# Antibody mutations against a tetratricopeptide repeat protein

The target is a tetratricopeptide repeat protein from Bacteroidota.

Target sequence: MSSRLEKLQAFLQENPTDAFLIFALAKEFEKTGDQSRAAAQYEKLVREIPDYVGTYYHFGKLLESMGQAEQAIQMYQAGMEIAKTQGDQHAFSELAGAKLGLTDD

Starting antibody Fv, numbered sequentially along each chain: VH: QVQLVQSGAEVKKPGSSVKVSCKASGYSFSDSLIHWVRQAPGQGLEWMGIILVFLDTTYYNQRFKGRVTITADESTSTAYMELSSLRSEDTAVYYCARKDYEDSSKFYWGQGTLVTVSS VL: DIVMTQTPLSLSVTPGQPASISCRSSQSLLLSVDKSNLHWYLQKPGQSPQLLIYKASNRASGVPDRFSGSGSGTDFTLKISRVEAEDVGVYYCMQNFNSKLTFGQGTKLEIK

In silico complex, binder last:
């Protein structure tokens, strides 16, 4: 386990519900190539902290890289609804663009 | 000993941008969680966002997303907060604060930077 | 967003007398049975905020034992058993339960 993973896990022992740290852990797992553990952290965010809008774009991109395009589209759509509720136009546009890239009309 | 030293006070015109620096010493910068918090005159504290330096990963208060950018330069052990499209209500003291990895119960605060936005 | 509500917003205390400040969150801050992600800060005049109490009841390093914190979940209290002149300032409760830090409105403590 990398020194960065150990540090993140120590932070999370102190704050296990911290969405930013869970998200950071997911990104570190992706960086080290552990897609299944990365997905598990993103799934935890969707389940427990659904209003953390950063989850949806990054989880969607991970799902695409895992060949799960239908699930990626679902993440982008869910994220667009969260972004709209929060008035986050930038996140909404980013998610909409990612969704469009997977859907042929 | 952990120390956060911020850049000096600034006077800015509406519509411009400001970039406040926060130089860290006495600890490993790359492992840092750096928060930015502001306080308008006579008002309470308002969280702006956070960066985890070694991942260059940020999270912003929705109120400021689109106007605030938090970055870090590991070569100079300096975090930055840039706020664009300034308005008079952005007049405040801006603080950086570091959450200590080895003592996660502590926040080390910079001395604050007064940014005044006036015509 | 988690809303933090402090009472009172202003407190005037005779030196040597106790003081009590309440903080209530709009949702539970409970991390475990004995841990809540609620912290207390003191901002003395002209200074940056300084941590007093972390995770509801733990005194930060160098904080006098006349300061104590209690409470769990949604309701928290900061107590000063014997107020001294150096305790003047604004007291804030703060949560970091899910990374979105929010602060109470502040309680200004003055000496009578």

All structures and binding effects here are computed, not measured, and may be mistaken.

## The hydrophobic patch and its neighboring loop

VH I50 rests against target F20, while VH Y59 touches target F20 and Y52. What happens with VH I50F and Y59V together?

The step is predicted to be deleterious, so the starting antibody remains the working design. Both new residues meet target F20, but the contact with target Y52 disappears, as do hydrogen bonds to target K27 and N15. Redistributing the bulk may spoil the fit, though neither mutation is tested alone.

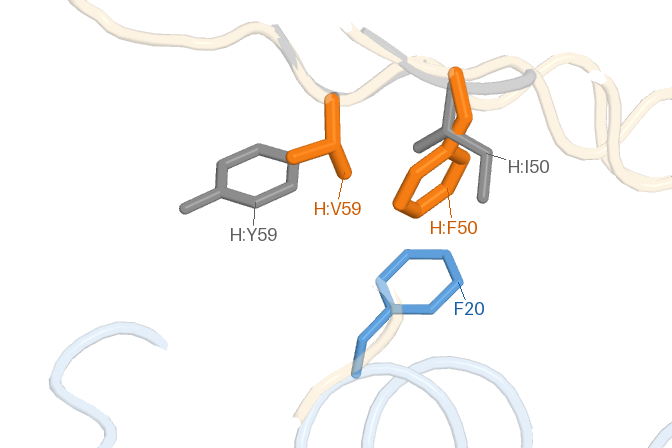
VH I50F and Y59V beside target F20, with the old binder laid onto the new pose, old side chains gray, new ones orange and target residues blue. Each close-up shows one of several predicted models, with close polar atoms joined by dashes; only those that persist from model to model count as bonds in the text.

In CDR-L3, VL F97 lies against target T17 and makes a backbone hydrogen bond to it. How does VL F97L fare?

It comes out ahead in the prediction and is kept. The leucine only grazes target N15, T17 and D18. However, VL N98 now meets target D18, and VL N96 gains a backbone hydrogen bond to target N15 as VL N37 loses its bond there. A smaller side chain may let its neighbors settle closer.

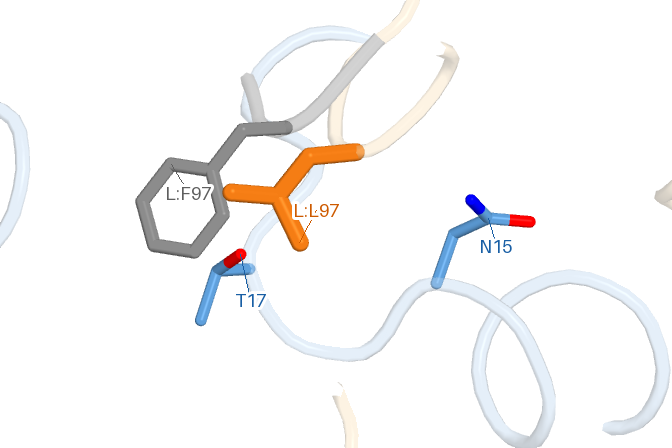
VL F97L beside target N15 and T17.

VH T57 in CDR-H2 touches target F20 and F23 and hydrogen-bonds to target K27, while VL L31 in CDR-L1 contacts target E14 and P16. What follows from VH T57L with VL L31I?

The pair is predicted to stabilize the complex and joins the working design. VH L57 gives up the hydrogen bond but covers target F20, F23 and A24, while VL I31 keeps the same partners. Leucine plausibly suits this nonpolar patch better than threonine, although the credit cannot be divided between the mutations.

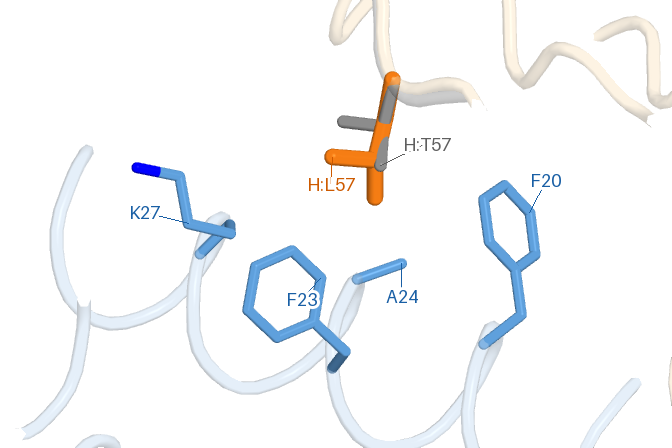
VH T57L among target F20, F23, A24 and K27.

## Charged residues around the patch

VH K99 in CDR-H3 lies against target F11 and hydrogen-bonds to target N15, and VL K55 in CDR-L2 forms a salt bridge with target E14. What do VH K99Q and VL K55Y do?

The predicted effect is strongly negative, and both are discarded. VH Q99 has no lasting contact, and VL Y55 only brushes target E14. Losing lysine's reach at one site and its charge pairing at the other probably costs binding, but either could dominate.

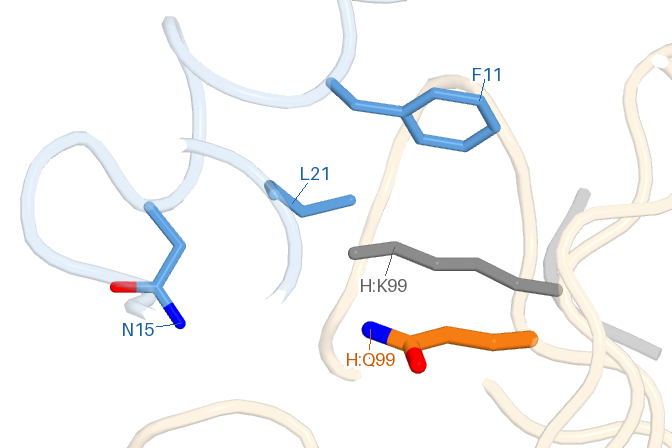
VH K99Q near target F11, N15 and L21.

VH L52 in CDR-H2 sits against the ring of target F20. What is the effect of VH L52D?

This design is far less likely to bind, by the model, and leucine stays. The aspartate forms a salt bridge with target R4 while remaining against target F20. Meanwhile, VH S30 and D31 lose their bonds to target R4, and VH L33 leaves target L21. Shielding a charge from water beside an aromatic ring likely costs more than the new bridge repays.

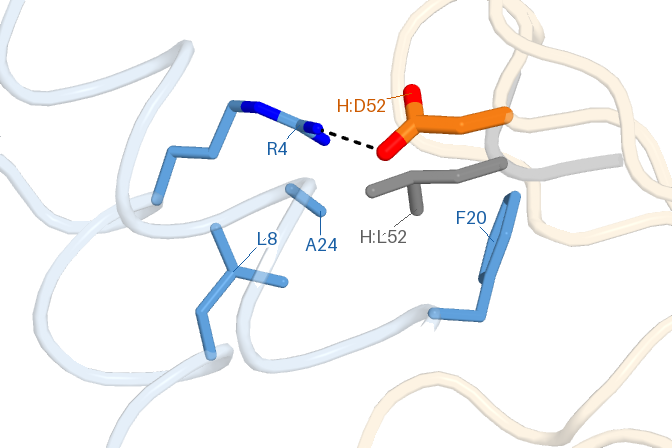
VH L52D with target R4, L8, F20 and A24.

## The edges of the interface

VH L55, also in CDR-H2, touches target A24. Does VH L55M change the picture?

It is predicted to be neutral and is not adopted. Methionine reaches target A24 and K27, and VH L57 also meets target K27. One nonpolar side chain seems to substitute for another, with no clear benefit from the added contact.

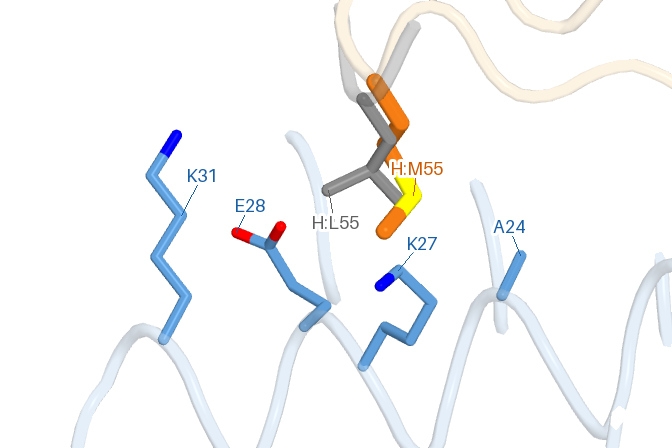
VH L55M near target A24, K27, E28 and K31.

VL L30 in CDR-L1 makes no consistent contact with the target. What comes of VL L30R?

The prediction is essentially unchanged, and the working design keeps leucine. Arginine finds no partner either, which probably explains why such different chemistry is tolerated.

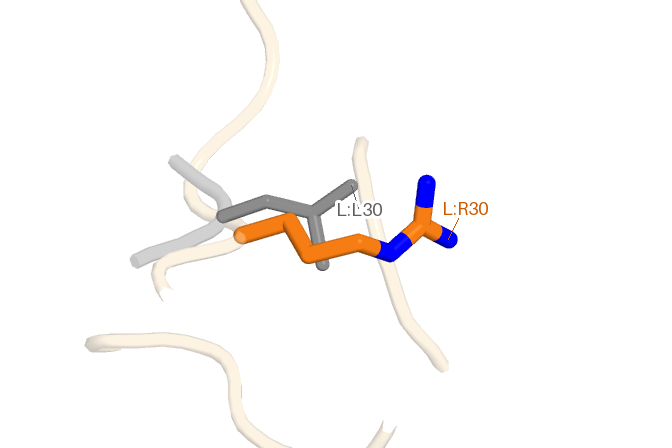
VL L30R, with no target residue close enough to be drawn.

VH L55 contacts target A24, and VH S104 in CDR-H3 contacts target E14. How do VH L55E and S104G perform together?

They come out level in the prediction and are left behind. VH E55 forms a salt bridge with target K31 but sits near the like charge of target E28, so attraction and repulsion may cancel. VH G104 scarcely reaches target E14, while VH Y101 gains contact with target A10.

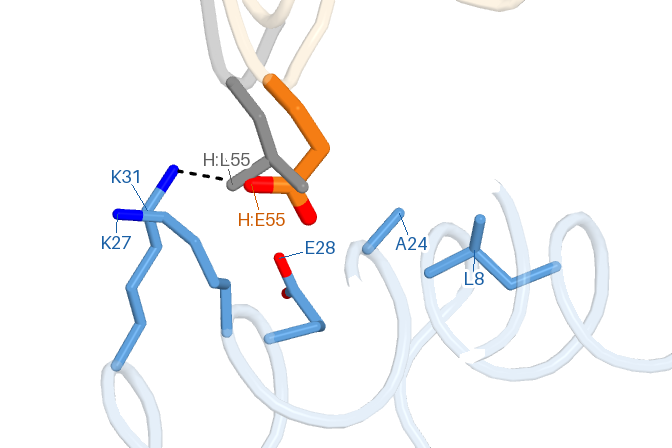
VH L55E with target L8, A24, K27, E28 and K31.

VL N37 in CDR-L1 now hydrogen-bonds to the backbone of target E14. What does VL N37L do?

The predicted effect is negligible, and asparagine stays. Leucine's side chain cannot make that bond and only skims target E14 and N15. The bonds from VH S30 and D31 to target R4 also vanish, suggesting that these polar links are dispensable.

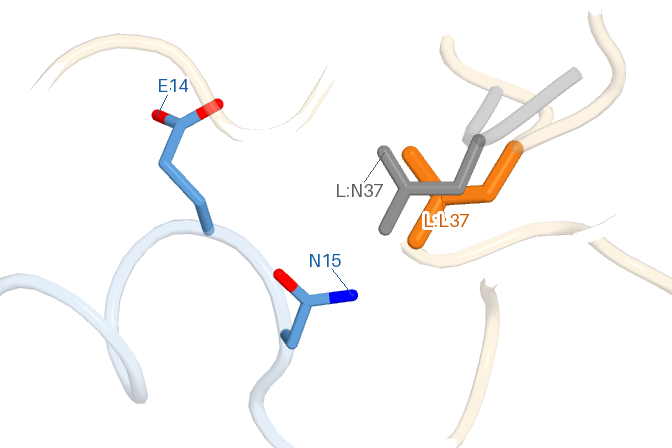
VL N37L beside target E14 and N15.

## The target's first helix and the loop after it

VH T58 grazes target F20, and VH K99 engages target F11 and N15. VL S99 in CDR-L3 touches target F20 and hydrogen-bonds to target D18 through both backbone and side chain. What results from VH T58I, VH K99S and VL S99E?

The combination is predicted to destabilize the complex greatly and is dropped. The pose shifts, and neither new VH residue holds a contact. VL E99 still meets target D18 and F20, but replaces hydrogen bonds with an acid facing an acid. Repulsion is a plausible cause, as is removing the VH lysine.

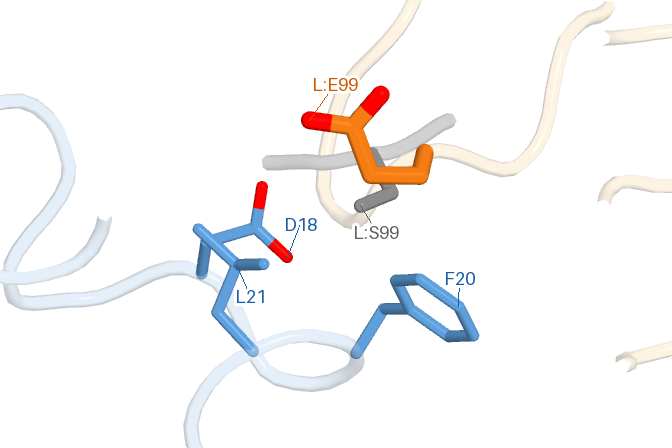
VL S99E near target D18, F20 and L21.

In CDR-H2, VH I50 touches target F20, and VH F54 lies across target R4 and L8. Where do VH I50L and F54R lead?

The design falls far behind in the prediction, and neither mutation is kept. VH L50 still meets target F20, but VH R54 loses target L8 and brings a positive charge against target R4. Trading an aromatic contact for repulsion seems the likelier cause, though the step does not isolate it.

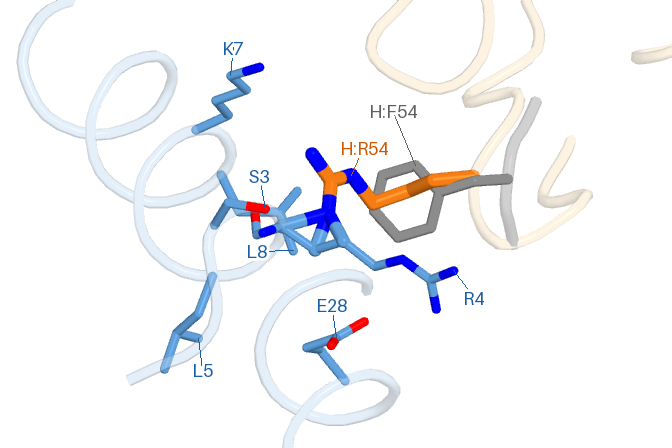
VH F54R with target residues including R4, K7 and L8.

VL N37 bonds to the backbone of target E14, and VL N98 rests against target D18. What about VL N37R with N98H?

The pair is predicted to be neutral, leaving the working design as it is. VL R37 keeps the backbone bond and adds a salt bridge to target E14, while VL H98 only brushes target T17 and D18. Losses elsewhere, including the bond from VH K99 to target N15, may offset the bridge.

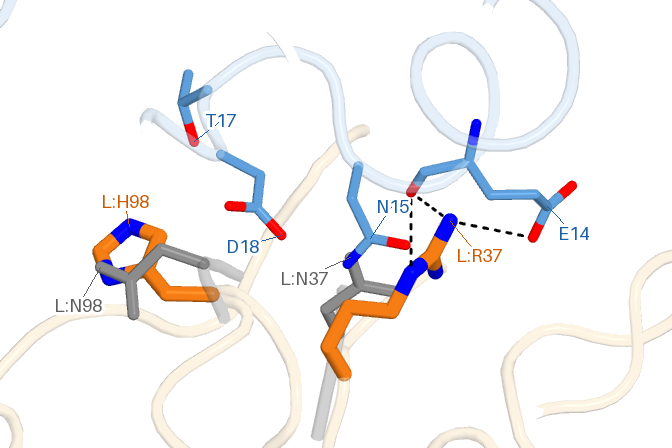
VL N37R and N98H beside target E14, N15, T17 and D18.

## CDR-H2 against the target's helices

VH L55 touches target A24, whereas VH D103 in CDR-H3 and VL S36 in CDR-L1 have no regular target partner. What happens with VH L55M, VH D103N and VL S36N?

The step is predicted to be beneficial, and all three are carried forward. VH M55 spans target L8, A24 and E28, and VH L57 reaches target K27. VH F54 adds contact with target K7 and a backbone hydrogen bond to target R4, which VH S30 and D31 release. Since VH L55M alone is neutral, one or both asparagines may help indirectly. Neither engages the target, so the contacts do not explain how.

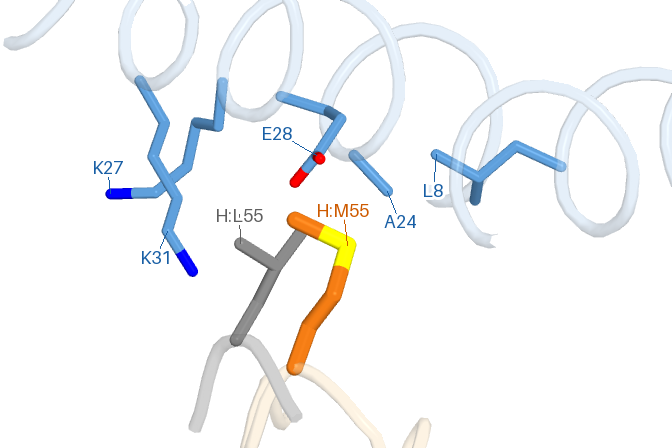
VH L55M among target L8, A24, K27, E28 and K31.

VH M55 meets target L8, A24 and E28, VH Y101 covers target K7, A10 and F11, and VL I31 touches target E14 and P16. How do VH M55L, VH Y101T and VL I31V compare?

The predicted effect is negative, and the working design stands. VH L55 touches target A24 and K27, VH T101 hardly reaches target F11, and VL V31 retains only target P16. Shorter side chains probably cover the surface less well, though their separate effects are unknown.

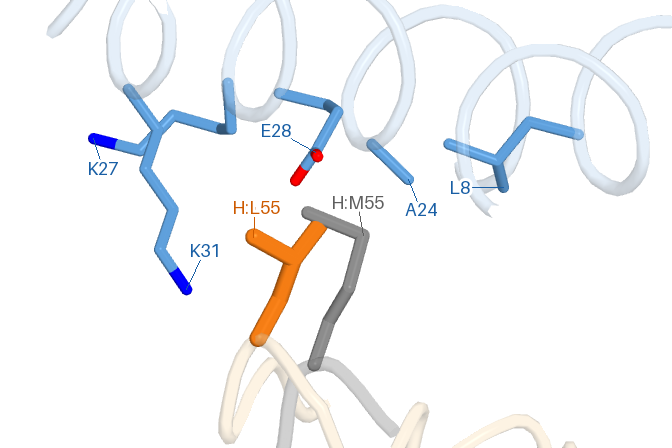
VH M55L with target L8, A24, K27, E28 and K31.

VH M55 bridges target L8, A24 and E28, VH L57 covers target F20, F23, A24 and K27, and VL S32 has no persistent contact. What follows from VH M55K, VH L57I and VL S32L?

The set is predicted to be strongly deleterious and is discarded. No reliable pose emerges, so contacts cannot explain the result. A charge near nonpolar residues or altered branching against the patch might disturb the fit, but this is conjecture.

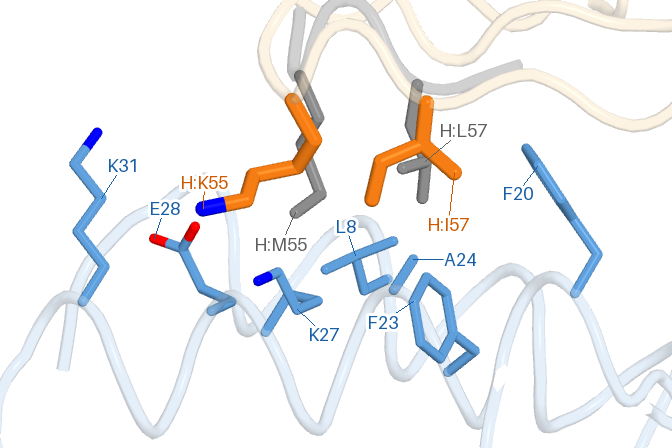
VH L57I and M55K with target residues including L8, F20, F23, A24 and E28.

## The interface as a whole

The best design carries VH L55M, T57L and D103N with VL L31I, S36N and F97L. By the model, it is far more likely to bind than the starting antibody, and its interface is predicted with confidence.

Its sequence: VH: QVQLVQSGAEVKKPGSSVKVSCKASGYSFSDSLIHWVRQAPGQGLEWMGIILVFMDLTYYNQRFKGRVTITADESTSTAYMELSSLRSEDTAVYYCARKDYENSSKFYWGQGTLVTVSS VL: DIVMTQTPLSLSVTPGQPASISCRSSQSLLISVDKNNLHWYLQKPGQSPQLLIYKASNRASGVPDRFSGSGSGTDFTLKISRVEAEDVGVYYCMQNLNSKLTFGQGTKLEIK

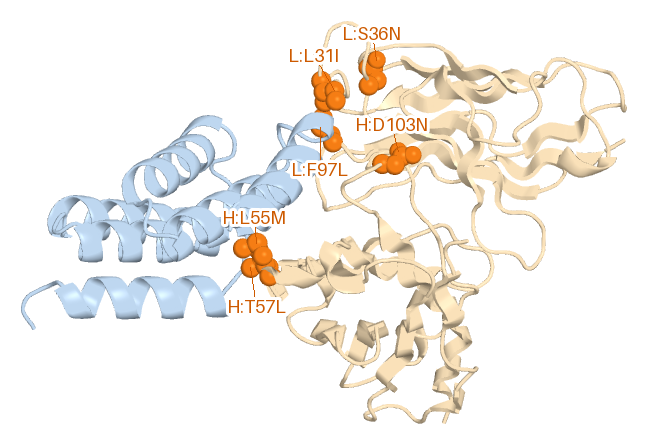
The whole final complex, with the target pale blue, the binder pale orange and side chains that differ from the start as orange spheres.

The predictions favor nonpolar cover for the target's helices. VH I50, L52, L57 and Y59 surround target F20, VH F54 and M55 reach target L8, and VH L33 and Y101 meet target F11.

Around the target's loop, they favor polar partners: VL K35 and K55 pair with target E14, VH K99 bonds to target N15, and the small VL S99 bonds to target D18. At VL 97, leucine is preferred to phenylalanine, while VL 30 and 37 tolerate the changes tried.

The clearest thing to avoid is an acid at VH 52. Combined steps also caution against like charges facing target R4 or D18, replacing VH K99 or VL K55, and shrinking the tyrosines at VH 59 and 101. No step that introduces a salt bridge at a mutated position improves predicted binding, so preserving the nonpolar fit appears the better priority.